Residue replacements in an antibody Fv against a GIY-YIG domain-containing protein

The Fv covers a surface of strands and loops on its target, a GIY-YIG domain-containing protein, where aromatic and aliphatic side chains lie among charged residues and a cysteine-rich loop. All complexes described here are computer models, and the binding outcomes are predicted from them rather than measured.

Target sequence: MKGVYILRIFLDRDKRIRIGSLDTIDFKKGLYAYVGSAMGGLEQRIGRHLRKNKKMHWHIDYLLGKAEIIKVLVRETNSKSEECTAAAELKKSGGAPVYGFGCSDCKCKSHLFYFKSLSMMKIDNYRLLKL

Starting Fv: VH: QVQLVQSGAEVKKPGASVKVSCKGSGYTFTKHIMHWVRQAPGQRLEWIGEIDPKDGDPKYNQKFKGRVTLTVDISASTAYMELSSLRSEDTAVYYCARGMPGIGPTYPDIWGQGTLVTVSS VL: DVVMTQSPLSLPVTPGEPASISCRSSQSVQFSENLNFLNWYLQKPGQSPQLLIYGASNRASGVPDRFSGSGSGTDFTLKISRVEAEDVGVYYCMQSYEDPLTFGQGTKVEIK

Predicted complex (target, then binder):
């Protein structure tokens, strides 16, 4: 099953985290939304993100070593371009982007967004994935 | 270590153009926005614009729109700022500065040494 | 454009004494309760600006702990607990909340 997913993430306190080649970023306590795609399979990709014991490969792996996934939203699609569409929607909903995060292979400026509150994390046409 | 090295001072006549270079080293050039800022004698710092080196996507302070062009050469890890139709009030030190990734818009953290551009008749 | 206003514009100080610089923005630069897009720079004589404080209160790497930043919304303060000779120069606040990025007028700190 192919598609785009959003990880809703909580960081329990302010932390300085080295994010691979992006250098050290100061993350604030609070709520984040990460957009990814899994053209090879949603369930396997999301299962990998939920595991704590894994090799660090993507930017998101470094953040997830310090923070917890609280919800996963998914949309089935064969179009990888929906990933950048979802990122644009999160920015328009008031998410503050983390420049360069998770977007080395696309034209998006960021795939990770910080939000003031959970209610601002609105996105249409996604369903909650039961964990 | 992170360094930004700029081209040397320039003396220009009104109506000419100037192109300032900024070579980055000690970091991944395409992972950081490059800012351009100037400072006229005795004046505050003034943001000219920024460029995303990944795709060459610039943003300009509207004050300079139409006169400034920001570009990059990724293979040389170098950013360029070209300012055209120069006037005497464009006499300033021009800085490149690397944007620090973080939550929200990037902000300058490492600055080049500056390039004095003098516009005189 | 967001207008940044600093006070005072000139600040003569005796070495060892504290210094305090105010910065006011024409609109809020606060994104959330603890996140303000307000930064402080020092330009020493003959040098490029250097980052001192980001996010209103976080010291940049290598910045001595005598420097501290505070404030939120539209009102911000940079403090130097004990001024040293190497602290002379012009201090600028800068907002990174919205384009164009804008700087204050600068505060010239000098000995005496």
């Amino acid at each position: 099953m192919k598609g785009v997913y959003i990880l809703r993430i909580f960081l329990d306190r302010d932390k300085r985290i080295r994010i691979g080649s992006l250098d050290t970023i100061d993350f604030k306590k609070g709520l984040y939304a990460y957009v990814g795609s899994a053209m090879g399979g949603l369930e396997q990709r999301i299962g990998r993100h939920l595991r704590k014991n894994k090799k660090m490969h993507w930017h998101i792996d470094y953040l997830l070593g310090k923070a917890e996934i609280i919800k996963v939203l998914v949309r089935e699609t064969n179009s990888k371009s929906e990933e950048c569409t979802a990122a644009a929607e999160l920015k328009k909903s008031g998410g503050a982007p983390v420049y360069g995060f998770g977007c080395s292979d696309c034209k998006c400026k960021s795939h990770l967004f910080y939000f003031k509150s959970l209610s601002m994390m609105k996105i249409d046409n996604y369903r909650l994935l039961k964990l | 270590q992170v360094q930004l090295v700029q081209s040397g001072a320039e003396v220009k006549k009104p109506g000419a153009s100037v192109k300032v270079s900024c070579k980055g080293s000690g970091y991944t050039f395409t992972k950081h926005i490059m800012h351009w800022v100037r400072q006229a004698p005795g004046q505050r710092l003034e943001w000219i614009g920024e460029i995303d080196p990944k795709d060459g996507d610039p943003k300009y302070n509207q004050k300079f729109k139409g006169r400034v062009t920001l570009t990059v050469d990724i293979s040389a890890s170098t950013a360029y700022m070209e300012l055209s139709s120069l006037r005497s009030e464009d006499t300033a030190v021009y800085y490149c500065a690397r944007g620090m990734p973080g939550i929200g818009p990037t902000y300058p953290d490492i600055w080049g040494q500056g390039t004095l551009v003098t516009v005189s008749s | 454009d967001v207008v940044m206003t600093q006070s005072p514009l000139s600040l003569p100080v005796t070495p060892g004494e504290p210094a305090s610089i105010s910065c006011r923005s024409s609109q809020s630069v606060q994104f959330s309760e603890n996140l303000n897009f307000l930064n402080w720079y020092l330009q020493k004589p003959g040098q490029s600006p250097q980052l001192l404080i980001y996010g209103a209160s976080n010291r940049a790497s290598g910045v001595p702990d005598r420097f501290s930043g505070s404030g939120s919304g539209t009102d911000f303060t940079l403090k130097i607990s004990r001024v040293e000779a190497e602290d002379v120069g012009v201090y600028y606040c800068m907002q990174s909340y919205e384009d164009p990025l804008t700087f204050g007028q600068g505060t010239k700190v000098e000995i005496k």

Binder residues carry the prefix VH or VL, and unprefixed residues belong to the target. Numbering runs sequentially along each chain rather than following an antibody scheme. Each round is compared with the parent sequence, the best design up to that point.

In the starting model, VH D52, VH D55 and VH D57 of CDR-H2 form salt bridges with K109, while VH I33 and VH T106 rest against Y99. VH I103 of CDR-H3 sits among F27, K28, Y32 and Y114, and CDR-L1 also meets Y114.

Round 1 tests VL F31V, and predicted binding is weaker. The CDR-L1 phenylalanine lies against A96, Y114 and K116, and its backbone hydrogen-bonds to K116. The variant cannot be placed reliably, but valine is probably too short to cover the same patch.

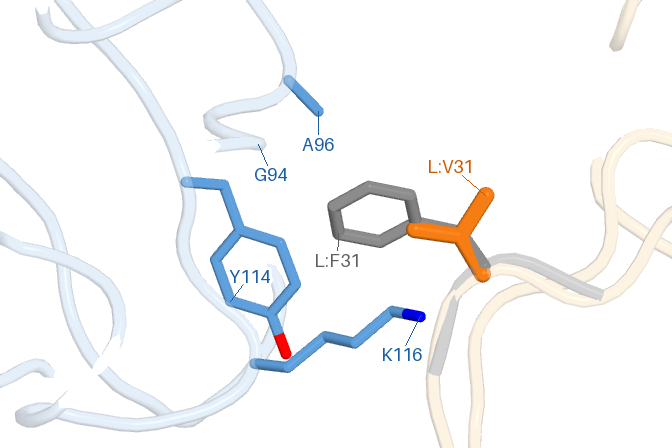
VL F31V overlaid on the parent pose, with the old side chain gray, the new one orange, and target A96, Y114 and K116 blue. Throughout, dashed lines are the polar contacts of just the one model drawn; the discussion ignores those that don't recur across predictions.

In round 2, VH D57W/VH G102M/VL S32W is predicted to bind more weakly. The replacements remove an aspartate paired with K109 and add bulk where VH G102 skims I25, P97, V98 and Y99 and VL S32 skims Y114 and K116. Lost charge or crowding could be responsible, but the pose is uncertain and the effects cannot be separated.

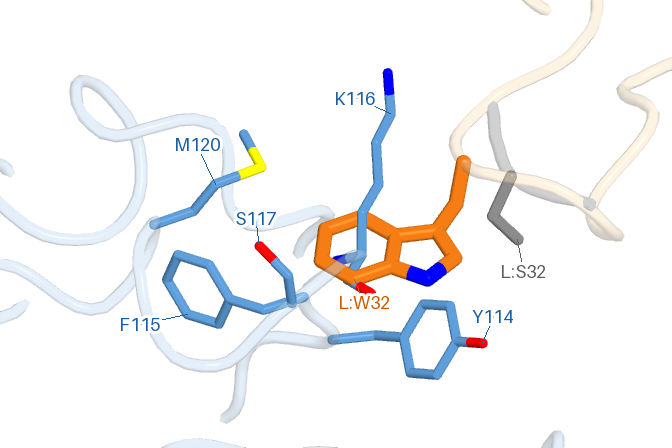
VL S32W overlaid on the parent pose, near target Y114, F115, K116 and M120.

Round 3 introduces VH G104P in CDR-H3, and predicted binding is weaker. The glycine makes a main-chain hydrogen bond with the backbone of P97. Proline restricts the backbone and lacks an amide hydrogen, which may disturb this pairing, although no dependable pose is available to confirm it.

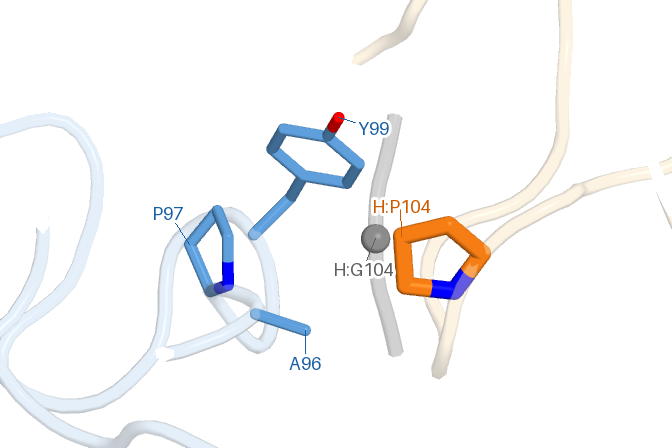
VH G104P with target A96, P97 and Y99.

With VH K31N in round 4, predicted binding is stronger. The CDR-H1 lysine only grazes S21, Y99 and S104, whereas asparagine hydrogen-bonds to the S21 backbone and rests on L22. A short, neutral amide appears better matched to this exposed main chain. Although VH K54 loses its hydrogen bonds to the backbone of C103, C106 and C108, the variant becomes the parent sequence.

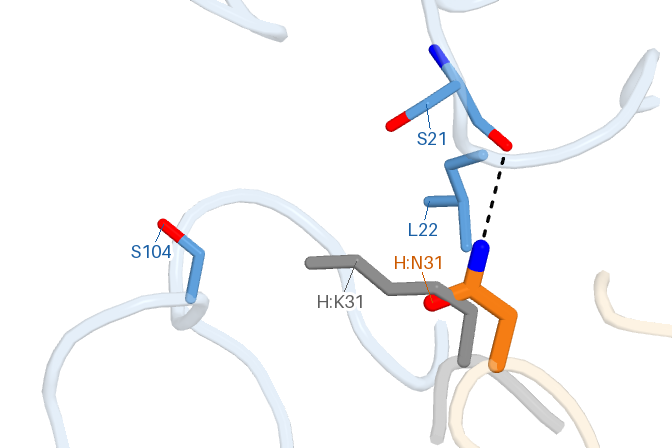
VH K31N with target S21, L22 and S104.

Round 5 combines VH I103L/VL F31A/VL L35Q, and predicted binding is much weaker. All three original side chains touch Y114, and VH I103 and VL L35 also lie along K28. Reshaping one, truncating another and making the third polar probably breaks up a shared hydrophobic cluster, though the variant has no reliable pose.

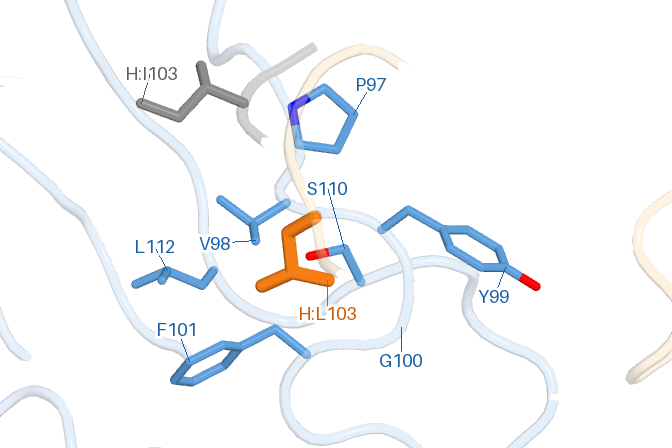
VH I103L overlaid on the parent pose, with target P97, V98, Y99 and F101.

The round 6 variant, VH P101L, is predicted to bind much more tightly. Proline at this CDR-H3 position rests on I25 alone, while leucine spans L22, I25 and Y99 and presumably buries more of their nonpolar surface. VH N31 also gains a hydrogen bond to the L22 backbone, and VH D57 sits less closely against K109. The replacement is carried forward.

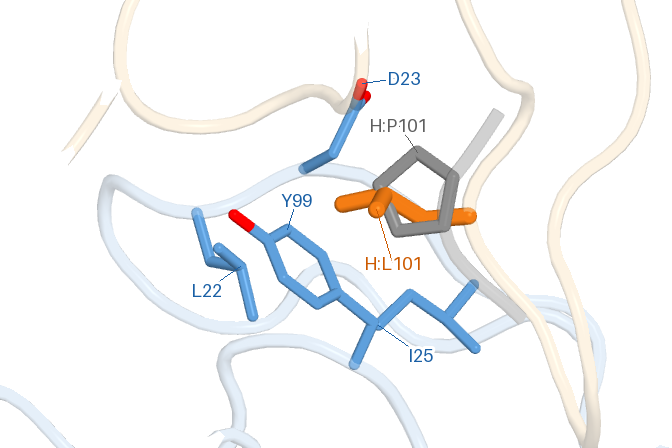
VH P101L with target L22, D23, I25 and Y99.

In round 7, VH N31H leaves predicted binding about the same. Histidine preserves the bond to the S21 backbone and the packing against L22 but drops the bond to the L22 backbone, while VH K54 regains one to C103. These changes may offset each other, and the parent sequence keeps asparagine.

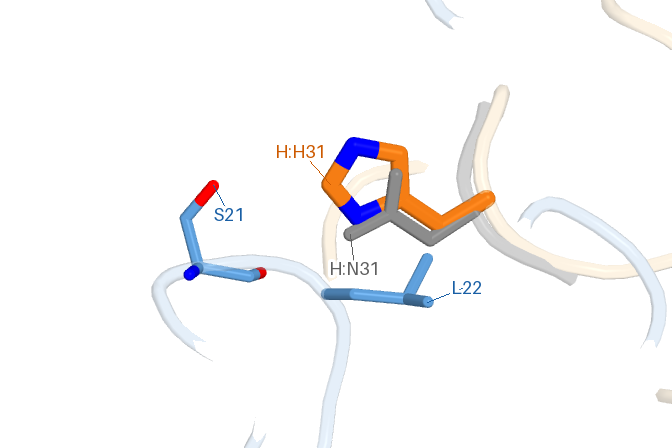
VH N31H with target S21 and L22.

Round 8 tests VL S32M, for which predicted binding is much weaker. The CDR-L1 serine lies against K116, whereas methionine reaches Y114, F115 and M120 instead. The added nonpolar contact does not explain the loss. One possibility is that accommodating a long side chain shifts how the loop sits.

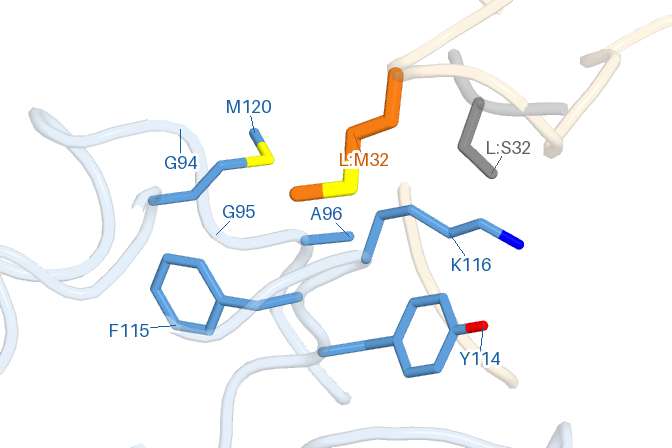
VL S32M with the parent binder overlaid on the new pose, near target Y114, F115, K116 and M120.

In round 9, VH K54N is predicted to bind more weakly. The CDR-H2 lysine only brushes Y99 and G100 in the parent model, while asparagine hydrogen-bonds to Y99 and VH D57 settles against K109. These contacts do not account for the result.

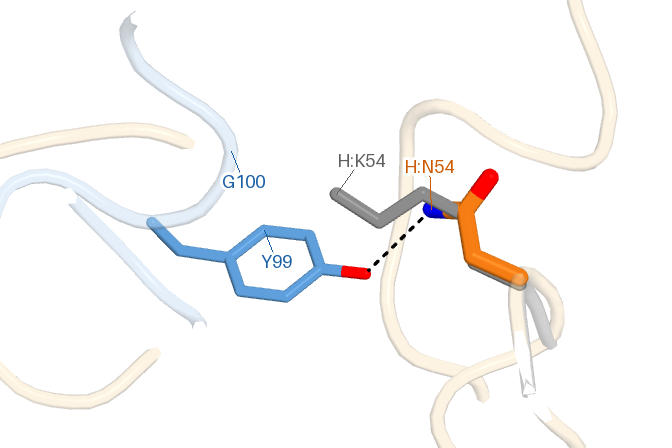
VH K54N with target Y99 and G100.

Round 10 brings together VH N31L/VH K54Q/VH R98H, and predicted binding is much weaker. Leucine still touches L22, but its side chain cannot hydrogen-bond to the S21 and L22 backbone. Glutamine bonds to the S104 backbone, and histidine gives up the arginine's marginal contact with D23. VH H32 also loses a hydrogen bond to D23, and VH L101 leaves I25. The losses cluster along one target segment, suggesting that the combination loosens this edge.

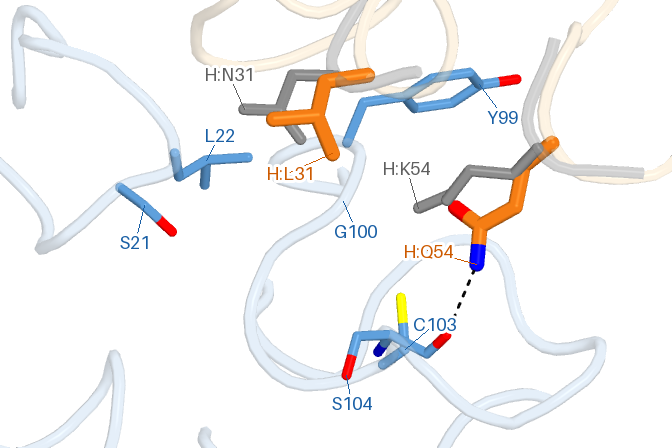
VH N31L and VH K54Q with target S21, L22, Y99 and S104.

For VL L35Y in round 11, predicted binding is weaker. The CDR-L1 leucine contacts both K28 and Y114, but tyrosine retains only K28, and VH I103 loses contact with F27. The larger ring seems to fit poorly where the two chains meet the target together.

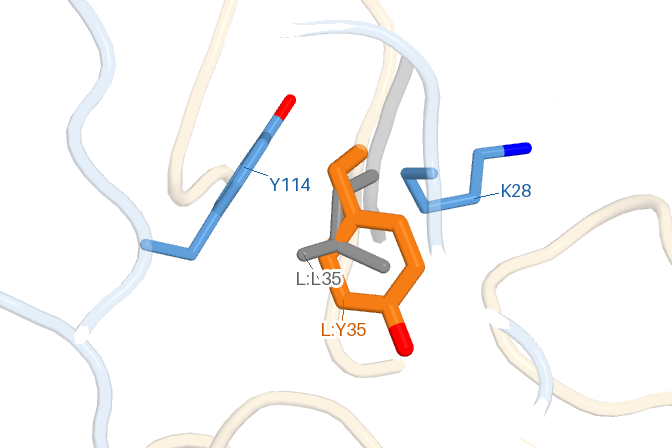
VL L35Y with target K28 and Y114.

Round 12 tests VH D57Y/VH L101M/VH G102F, which is predicted to bind much more weakly. Tyrosine forfeits the salt bridge with K109, while methionine keeps the leucine's partners. Phenylalanine lies against D26 and K28, away from the residues the glycine skims, and VH N31 loses its bonds to the S21 and L22 backbone. The ring may displace CDR-H3, but no single replacement can be blamed.

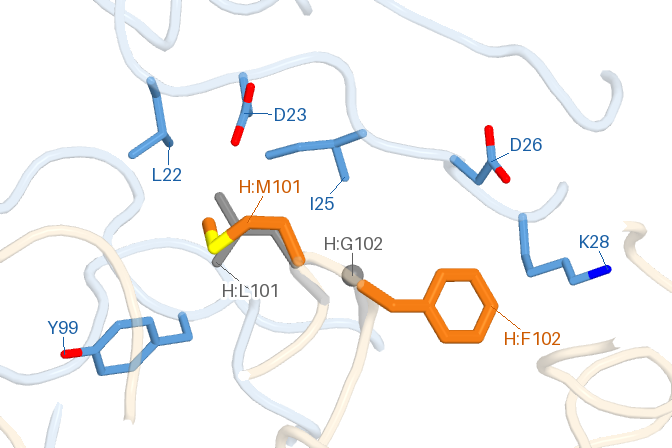
VH L101M and VH G102F with target L22, I25, D26, K28 and Y99.

With VH G104D in round 13, predicted binding is much weaker. No trustworthy pose emerges. Because the glycine lies close enough to pair with the P97 backbone, a likely inference is that this position has little room for a side chain, particularly a charged one.

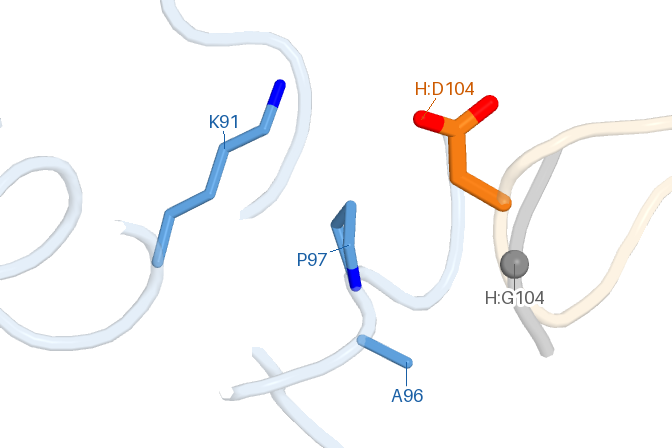
VH G104D with target K91, A96 and P97.

In round 14, VH D52A/VL Y54R/VL D99S is predicted to bind more tightly. At framework position VL 54, tyrosine's hydrogen bond and packing with D26 give way to a salt bridge from arginine, despite the like charge of R16 nearby. Alanine surrenders the aspartate's hydrogen bond to Y99 and salt bridge with K109, while VH K54 recovers bonds to the C103 and C106 backbone. Neither residue at VL 99, in CDR-L3, makes lasting contact. The new salt bridge may contribute, but it is not tested alone, and all three replacements enter the parent sequence.

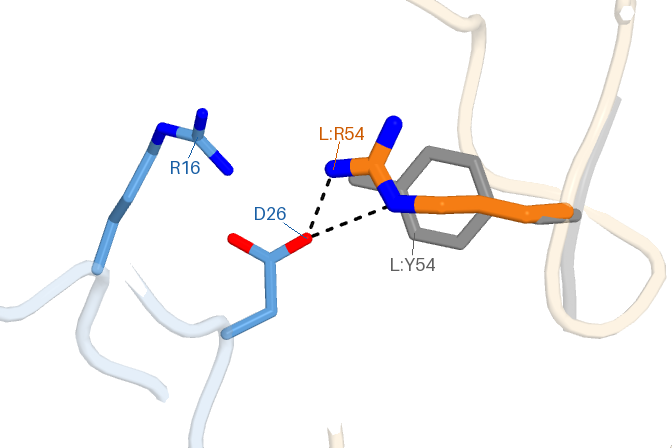
VL Y54R with target R16 and D26.

Round 15 applies VH N31H to the updated parent sequence, and predicted binding is essentially unchanged. Histidine and asparagine both hydrogen-bond to the S21 backbone and lean on L22, so either polar side chain appears to serve. Asparagine is retained.

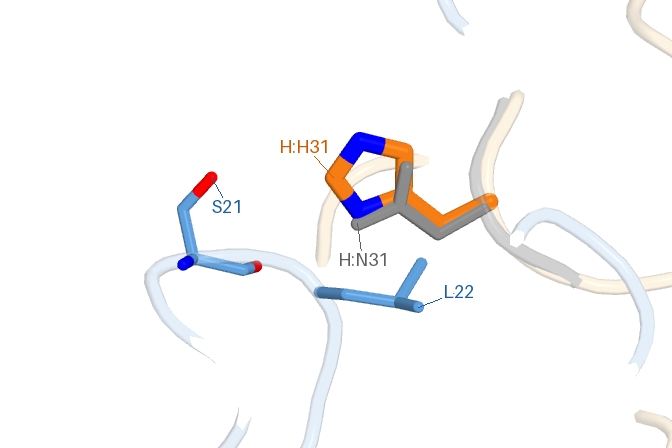
VH N31H beside target S21 and L22.

Round 16 combines VH K54Q/VH G104I/VL N34Y, and predicted binding is much weaker. Glutamine loses the lysine's contacts with C103, S104 and C106. Isoleucine keeps the backbone bond with P97 and adds packing against P97 and Y99, while tyrosine keeps the main-chain bond to K28 and spreads over K28, K29 and G30. Meanwhile VH L101 trades L22 and Y99 for D23, and VH I103 trades F27 for A96. The new contacts appear to come at the expense of better-matched ones, though the individual effects are unresolved.

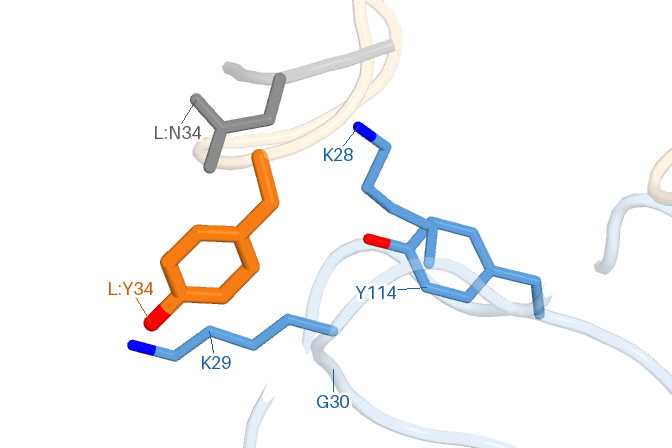
VL N34Y with target K28, K29, G30 and Y114.

The best design overall is the round 14 variant, which carries VH K31N/VH D52A/VH P101L/VL Y54R/VL D99S. It is predicted to bind much more tightly than the starting Fv, and its interface is modeled with confidence.

Final Fv: VH: QVQLVQSGAEVKKPGASVKVSCKGSGYTFTNHIMHWVRQAPGQRLEWIGEIAPKDGDPKYNQKFKGRVTLTVDISASTAYMELSSLRSEDTAVYYCARGMLGIGPTYPDIWGQGTLVTVSS VL: DVVMTQSPLSLPVTPGEPASISCRSSQSVQFSENLNFLNWYLQKPGQSPQLLIRGASNRASGVPDRFSGSGSGTDFTLKISRVEAEDVGVYYCMQSYESPLTFGQGTKVEIK

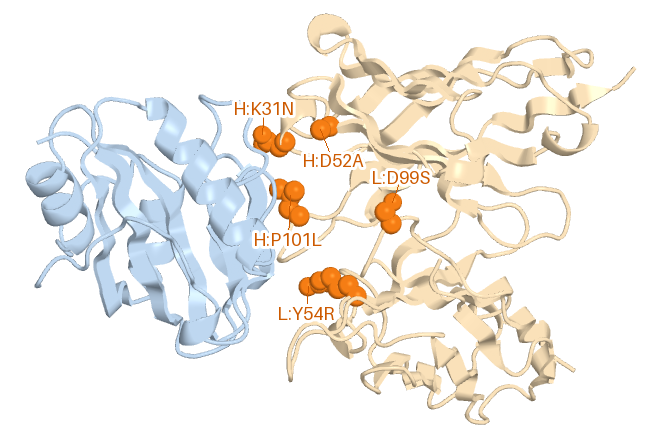
The final complex, with the target pale blue, the binder pale orange, and side chains that differ from the start as orange spheres.

Against this target, the predictions favor closely fitted hydrophobic side chains on two patches. Leucine at VH 101 spans L22, I25 and Y99, with VH I33 also on Y99, while VH I103, VL F31 and VL L35 gather around Y114. They also favor a compact polar residue, asparagine or histidine, at VH 31 to bond with the S21 backbone, and glycine at VH 104 against P97. Around these, the preferred design places lysine at VH 54 by the cysteine-rich loop, aspartate at VH 57 opposite K109 and arginine at VL 54 opposite D26, although neither salt bridge is tested in isolation.

The predictions disfavor replacing VH G104, shortening VH K54, shrinking VL F31, and enlarging VL S32 or VL L35. Bulk at VH 102 and a nonpolar residue at VH 31 are also suspect, though seen only in combinations. Added contact is not enough on its own, and the models tend to reward it when the existing hydrophobic contacts stay in place.